User: The target is the ribonuclease P protein component from Actinomycetota: MPTVGLIRRLRFRDDFLALRRDGRTVRRGPLEVRFRAFDGDQRNSHGCEPRVAYAISRAVGGAVVRNRIRRRLRVLMTDLLDRVDGPPGGDFLVRVLPAAASCDHATLGHHLAAAVGEFSSEEIR
The starting nanobody, numbered sequentially along the chain: QVQLVESGGGLVQAGGSLRLSCAASGFTISGSNTAWYRQAPGKEREWVAAITRITGRLKYADSVKGRFTISRDNAKNTVYLQMNSLKPEDTAVYYCYVSNDGPYWGQGTQVTVSA

Folding the sequences together gives this model.
């Protein structure tokens, strides 16, 4: 489980409020990803390790099904965030909407990659 | 403010070795994607080696595999590129690259490998 320690869990109320207030949202198929980049103070204190939370609609299935989807999404997010050209460090909320009940794993993966990719192309120069 | 300071370049004969350093300030390099790029005269900048931010995986361009080693010292906030068995085609300006809240580039250090 060495990769789990390098993506932290987003869990505190104030961080979710900041994400809702200041975050950018992208929707692809049944996935909605909200992202807020770390500011300078967070960058200096935490490095740039991402923090991720998952919100999976109960309409998708029971607890076993939802936990399986969460596990799959964690693997996919690790790959996407571990790219040299991946998004900057920050907070992510990955929401799985009810329509995901009809999506297979490959289709969810495509949607997640497309959504996260929208945060990767920003150039600062 | 983020600063990247490269050092260790120079002139070396083919078959020789150099060690490049990139000291970072203004942020902690742990948790950042770090890489080396190079640009030879008249060519586009190309990726050479990287340490990924989540898994810490070491990645190398095919042209340098087995000869170059990227490493990181988190206590010194520094990234290294050990270059062994250097060839004239390795001649280039080498740039340190860090991606955190955006891309940051060093000013570059010249490496010249004579035949």
């Amino acid at each position: 489980m060495p990769t789990v320690g390098l993506i932290r869990r987003l869990r505190f109320r104030d961080d979710f409020l900041a994400l809702r207030r200041d975050g950018r949202t992208v929707r692809r198929g049944p996935l909605e990803v909200r992202f807020r980049a770390f500011d300078g103070d967070q960058r200096n204190s935490h490095g740039c390790e991402p923090r991720v939370a998952y919100a999976i609609s109960r309409a998708v299935g029971g607890a076993v099904v939802r936990n399986r989807i969460r596990r799959r999404l964690r693997v996919l997010m690790t790959d996407l965030l571990d790219r040299v050209d991946g998004p900057p460090g920050g907070d992510f909320l990955v929401r799985v909407l009810p329509a995901a009940a009809s999506c297979d794993h490959a289709t969810l993966g495509h949607h997640l990659a497309a959504a996260v990719g929208e945060f990767s192309s920003e150039e600062i120069r | 403010q983020v600063q990247l300071v490269e050092s260790g370049g120079g002139l070396v004969q083919a078959g020789g070795s150099l060690r490049l350093s990139c000291a970072a300030s203004g942020f902690t390099i742990s948790g950042s994607n770090t890489a080396w790029y190079r640009q030879a005269p008249g060519k586009e900048r190309e990726w050479v080696a990287a340490i990924t931010r989540i898994t810490g995986r070491l990645k190398y361009a095919d042209s340098v595999k087995g000869r170059f080693t990227i490493s990181r010292d988190n206590a010194k906030n520094t990234v290294y590129l050990q270059m062994n068995s250097l060839k004239p085609e390795d001649t280039a300006v080498y740039y340190c690259y860090v991606s955190n809240d955006g891309p940051y580039w060093g000013q570059g250090t010249q490496v010249t490998v004579s035949a």

Advisor: No binding has been measured; every structure and outcome here is a computed prediction.

User: With the starting design as the reference, predict how the nanobody replacement D101L affects complex formation.

Advisor: Complex formation is predicted to be disfavoured, so the reference stays. D101, in CDR3, forms a salt bridge with target R43. Leucine cannot pair with that charge, which may be why this design has no reliable placement.

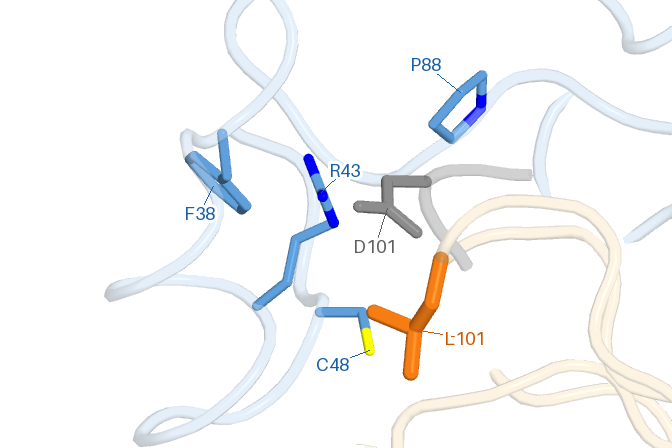
D101L near target F38, R43, C48 and P88, with the old side chain gray, the new one orange and target residues blue. Only one of the repeated predictions is pictured each time, with dashes for its possible hydrogen bonds; the text goes by what most predictions agree on, which may be fewer bonds.

User: What is your best estimate of how N100G changes binding?

Advisor: It strengthens it, by this estimate, and becomes the reference. This CDR3 position gives up contact with target R43 and C48 but keeps its backbone hydrogen bond to G89. The backbone may fit more easily without the side chain.

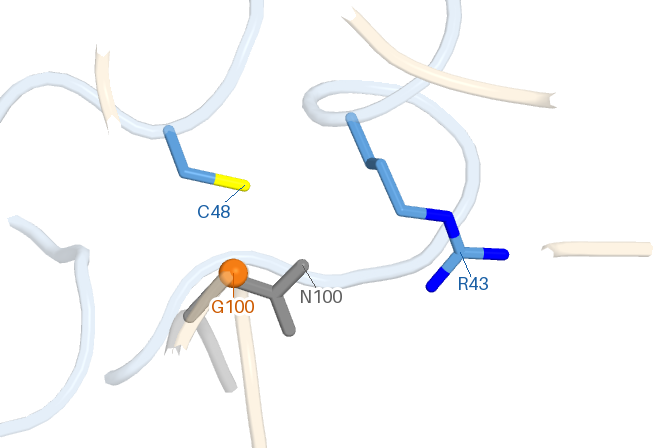
N100G beside target R43 and C48.

User: Do G26T and I54V together gain affinity?

Advisor: Yes, predicted affinity improves, and both carry forward. In CDR1, position 26 still only grazes the target. In CDR2, the smaller valine loses target G5, P50 and T78 but keeps hydrophobic I7 and L81 and a backbone hydrogen bond to D82. Nanobody F27, Y37 and W105 gain contacts with target C48, I124 and E123, respectively. Neither replacement can be credited alone.

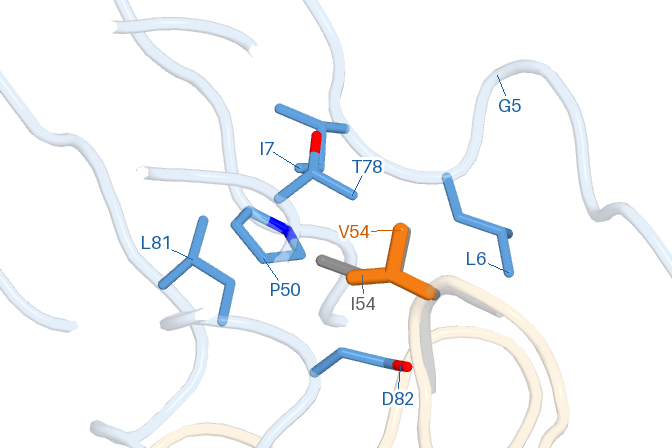
I54V among target I7, P50, T78, L81 and D82.

User: What happens to binding if we go with D101L on this reference?

Advisor: Predicted binding gets weaker, so D101 stays. Leucine touches target F38, R43 and C48, but the R43 salt bridge disappears, as do the contacts of nanobody V2 and F27 with R43 and the W105 bond to target E123. The hydrophobic contact apparently cannot compensate.

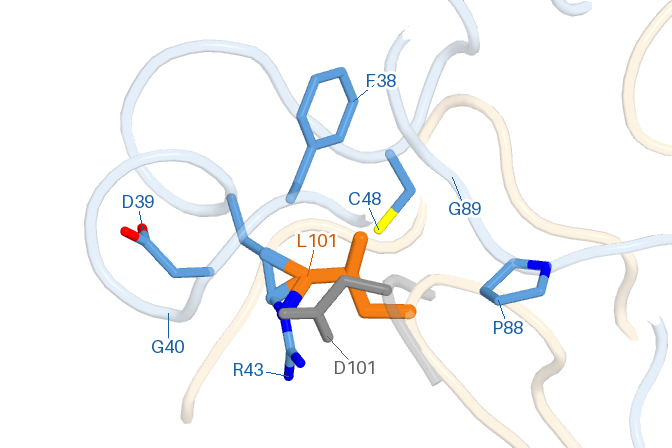
D101L near target F38, R43 and C48.

User: Classify D101L with Y104F: enhancing, neutral or detrimental?

Advisor: Detrimental, as modelled, and neither is kept. Both CDR3 residues lose their links to target R43: the aspartate's salt bridge and the tyrosine's hydrogen bond. L101 rests against target F38, G40 and C48, while F104, lacking a hydroxyl, only brushes G40. Leaving R43 without these partners is the likely cost.

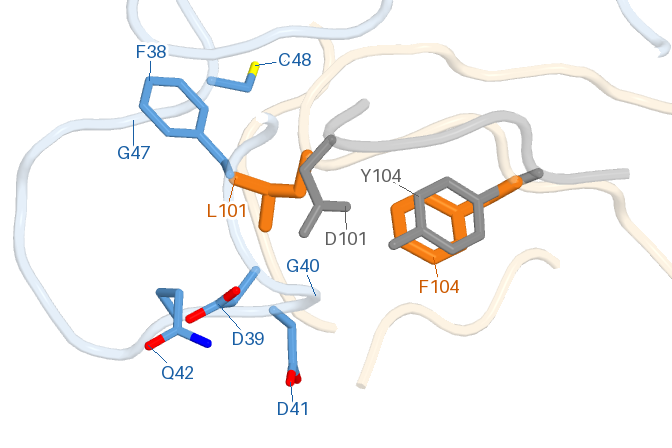
D101L and Y104F near target F38, G40 and C48.

User: After N33L and P103E, does binding go down?

Advisor: No, it is predicted to go up, making this the reference. In CDR1, L33 gives up a hydrogen bond to the backbone of target R83 but offers V84 a hydrophobic partner. In CDR3, where proline hardly reached the target, E103 hydrogen-bonds to S121 and contacts P88 and E123, despite the latter's like charge. Either could contribute. Nanobody D101 also gains a backbone hydrogen bond to target G40 and no longer pairs with R43.

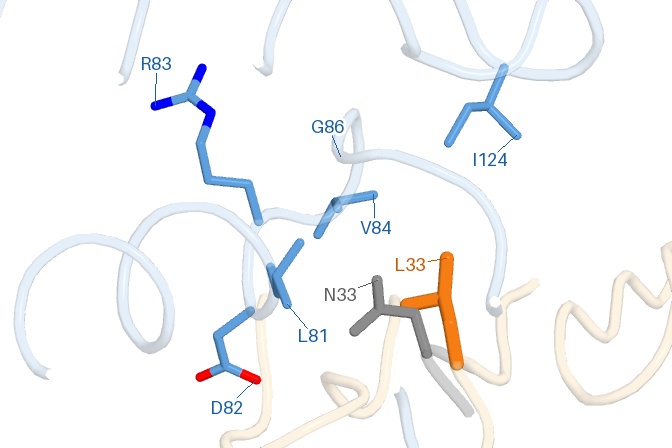
N33L near target D82, R83 and V84.

User: Predict the effect of G31N on complex formation.

Advisor: It is predicted to be essentially unaffected, so G31 stays. This CDR1 glycine skims target C48 and E49, whereas asparagine hydrogen-bonds to E49. The contacts don't explain why that brings no gain.

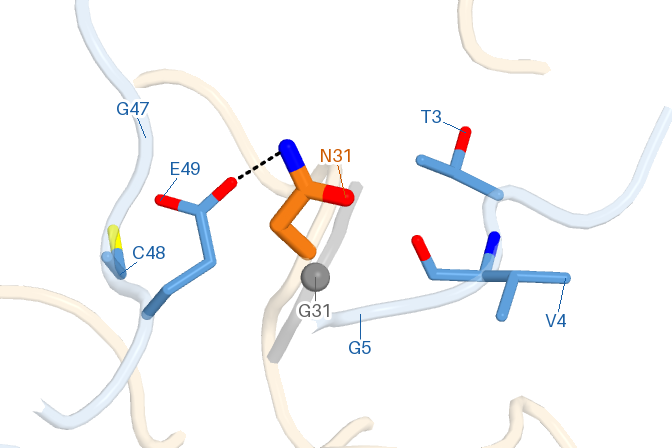
G31N beside target C48 and E49.

User: Would you estimate that G100W strengthens, weakens or preserves binding?

Advisor: It weakens it greatly, by this estimate, and is dropped. Glycine lies lightly against target F38, C48 and G89. Tryptophan contacts G40 and C48 and bonds to G89 through its backbone, but the nanobody shifts, losing the D101 backbone bond to target G40 and the E103 contact with P88. The ring seems too bulky here.

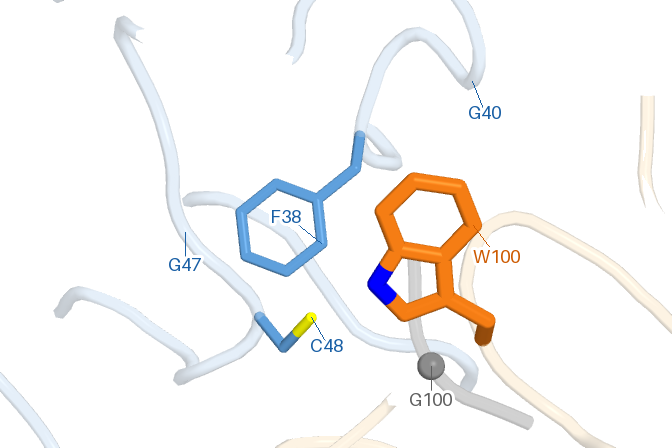
G100W near target F38, G40 and C48.

User: Is V54I with E103G a gain in affinity?

Advisor: No, predicted affinity falls sharply, and the reference holds. Isoleucine adds target G5 and P50 but loses L6, and displaces the contact of nanobody R53 with P50, or so it appears. Glycine abandons target P88, S121 and E123. Losing that CDR3 attachment plausibly matters, though the two effects aren't separated.

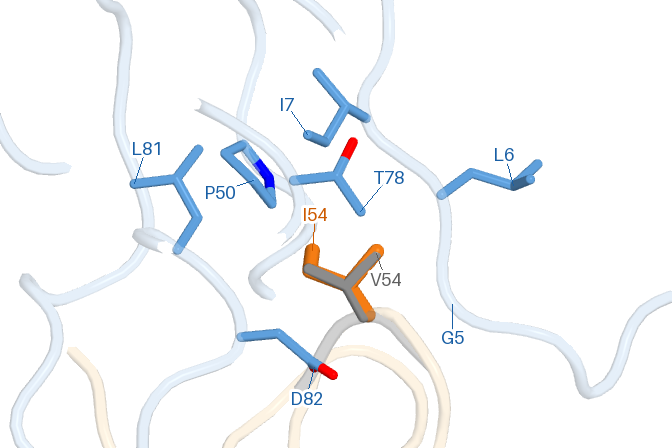
V54I among target G5, I7, P50, L81 and D82.

User: What happens with R53D and T55H?

Advisor: Predicted binding gets much weaker, so both are dropped. In the reference's CDR2, R53 lies against target P50 and P88 and hydrogen-bonds to the P87 backbone, while T55 bonds to D82 through both backbone and side chain. The new design has no dependable pose. Aspartate may be repelled by D82, and histidine may not match threonine's compact bonding geometry.

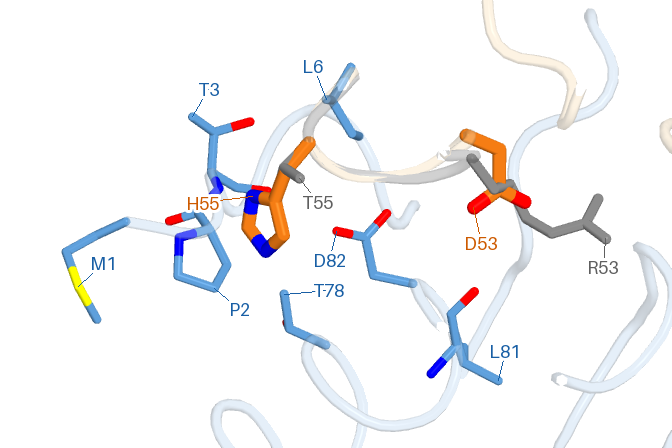
R53D and T55H, laid onto the reference pose, near target L6, L81 and D82.

User: How would you classify T52N with D101W?

Advisor: Strongly detrimental in the prediction; the reference stays. T52, in CDR2, hydrogen-bonds to target D82, and D101 sits against G40. The model cannot place the new design with confidence. Asparagine may miss the D82 bond, or tryptophan may crowd the G40 loop.

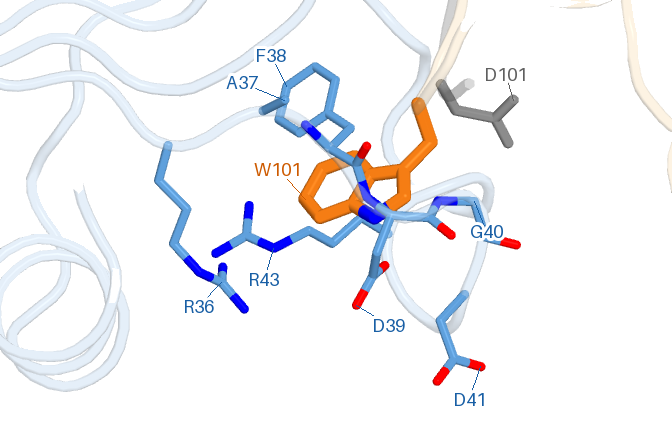
D101W, laid onto the reference pose, near target F38, G40 and R43.

User: Does binding go down after T52L and D101E?

Advisor: Yes, it is predicted to go far down, with no trustworthy pose, and neither is kept. Leucine has no hydroxyl to offer target D82, and glutamate extends the charged side chain beside G40. Their shares of the loss are unknown.

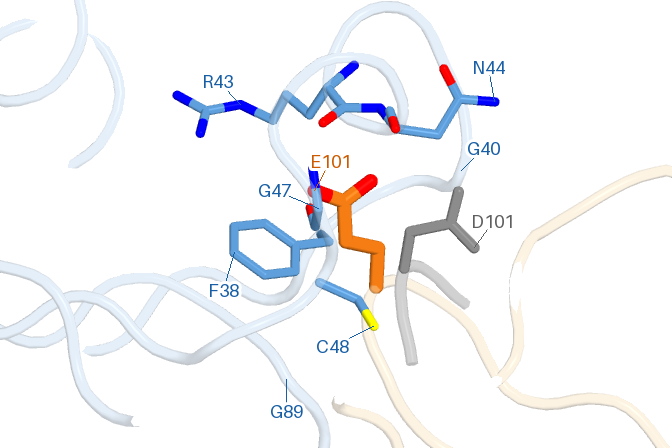
D101E, laid onto the reference pose, near target F38, G40 and R43.

User: Predict the outcome of R53L for complex formation.

Advisor: It is predicted to be heavily disfavoured, so R53 stays. This replacement alone leaves the placement uncertain. Arginine probably suits the site because its long side chain lies along target P50 and P88 while donating a hydrogen bond to the P87 backbone, which leucine's side chain cannot do.

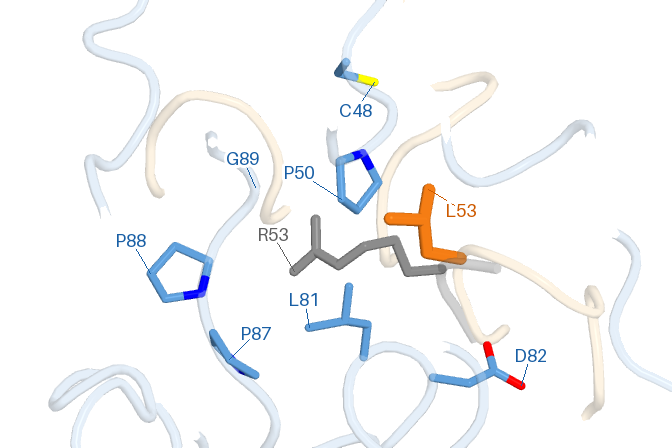
R53L, laid onto the reference pose, near target P50, P87 and P88.

User: What is your estimate for T52N with Y104W?

Advisor: Binding weakens greatly, by this estimate, and the reference stands. No convincing pose emerges. Y104 has no stable target contact here, so suspicion falls on disturbing the T52 bond to target D82, although tryptophan's bulk could also contribute.

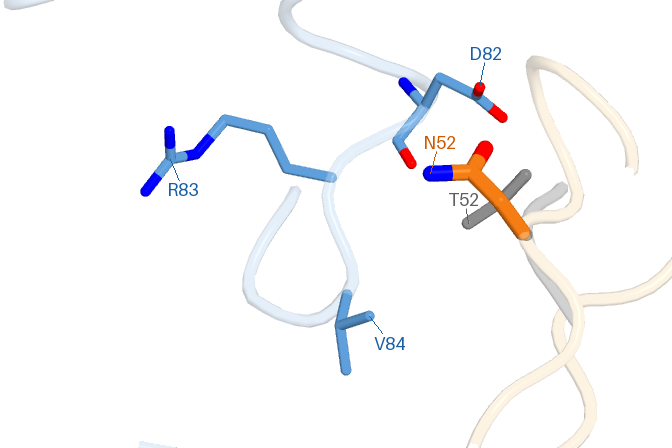
T52N, laid onto the reference pose, beside target D82, R83 and V84.

User: Is D101L a gain in affinity on the present reference?

Advisor: Yes, predicted affinity improves, and this becomes the reference. Leucine keeps the backbone hydrogen bond to target G40 and spreads its contacts to F38, Q42, G47 and C48. Earlier, this replacement sacrificed the R43 salt bridge. That pairing has been absent since N33L and P103E, so the extra packing now seems to come without that cost.

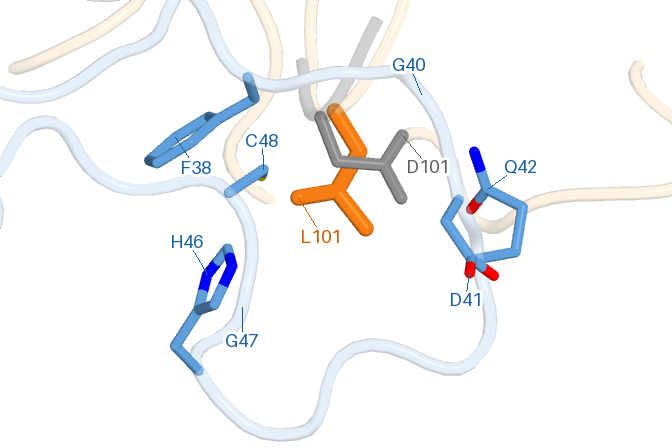
D101L among target F38, G40, Q42, G47 and C48.

User: What happens if we go with F27Y and G100A?

Advisor: Predicted binding is roughly unchanged, and neither carries forward. In CDR1, tyrosine loses phenylalanine's contact with target Q42, while A100 meets C48. Nanobody S30 gains a hydrogen bond to target E49, but L101 loses packing against G40, Q42 and G47. Gains and losses may cancel.

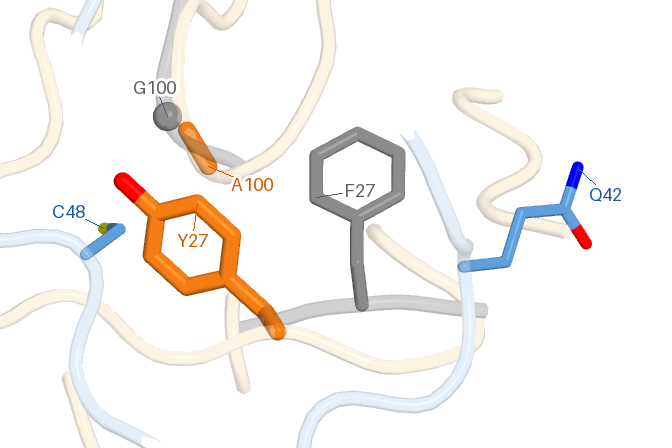
G100A and F27Y near target Q42 and C48.

User: Is Y97V with Y104R enhancing, neutral or detrimental?

Advisor: Strongly detrimental, as computed, so the reference stays. At the base of CDR3, Y97 rests against target I124, which the shorter valine scarcely reaches. R104 trades tyrosine's hydrogen bond to target Q42 for one to the G40 backbone. Nanobody L101 loses its own G40 bond, and R45 its bond to target E123. Both ends of the CDR3 contact seem to loosen, with neither replacement isolated.

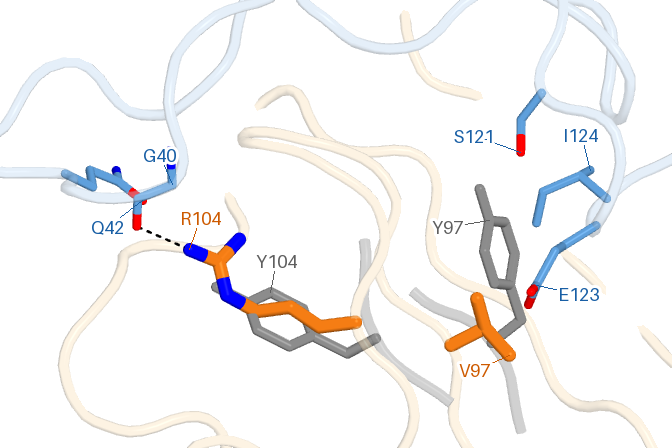
Y104R and Y97V near target G40, Q42, E123 and I124.

User: Which design is best overall, and what does this target want?

Advisor: The best carries G26T, N33L, I54V, N100G, D101L and P103E. It has a confidently modelled interface and is predicted to bind far better than the start.

Its sequence is: QVQLVESGGGLVQAGGSLRLSCAASTFTISGSLTAWYRQAPGKEREWVAAITRVTGRLKYADSVKGRFTISRDNAKNTVYLQMNSLKPEDTAVYYCYVSGLGEYWGQGTQVTVSA

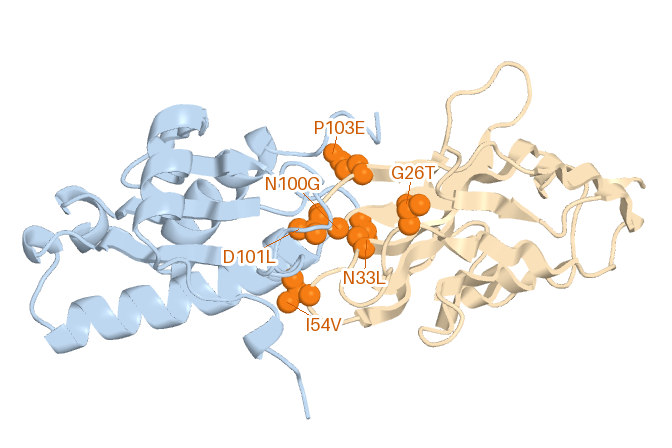
The whole final complex, with the target pale blue, the nanobody pale orange and side chains that differ from the start as orange spheres.

The predictions favor a CDR2 that holds target D82 through the hydroxyls of T52 and T55 and several backbone hydrogen bonds. R53 supplies a long hydrogen-bond donor reaching the P87 backbone, and V54 a compact hydrophobic group against L6, I7 and L81. Nearby, hydrophobic L33 and W47 cover target V84.

In CDR3, they favor a tiny residue at 100 and leucine at 101 against the target's F38 to C48 loop, provided position 101 is not paired with R43. Toward the target's C-terminus, they favor E103 bonding to S121 and the aromatic Y37, Y97 and W105 around I124.

They disfavor bulk at 100 and leucine at 53. Designs that replace T52 or T55, strip the side chain from 103 or shrink Y97 also fare much worse, though each includes a second replacement. Extra contacts alone do not ensure better predicted binding, and a replacement's value can reverse when its surroundings change.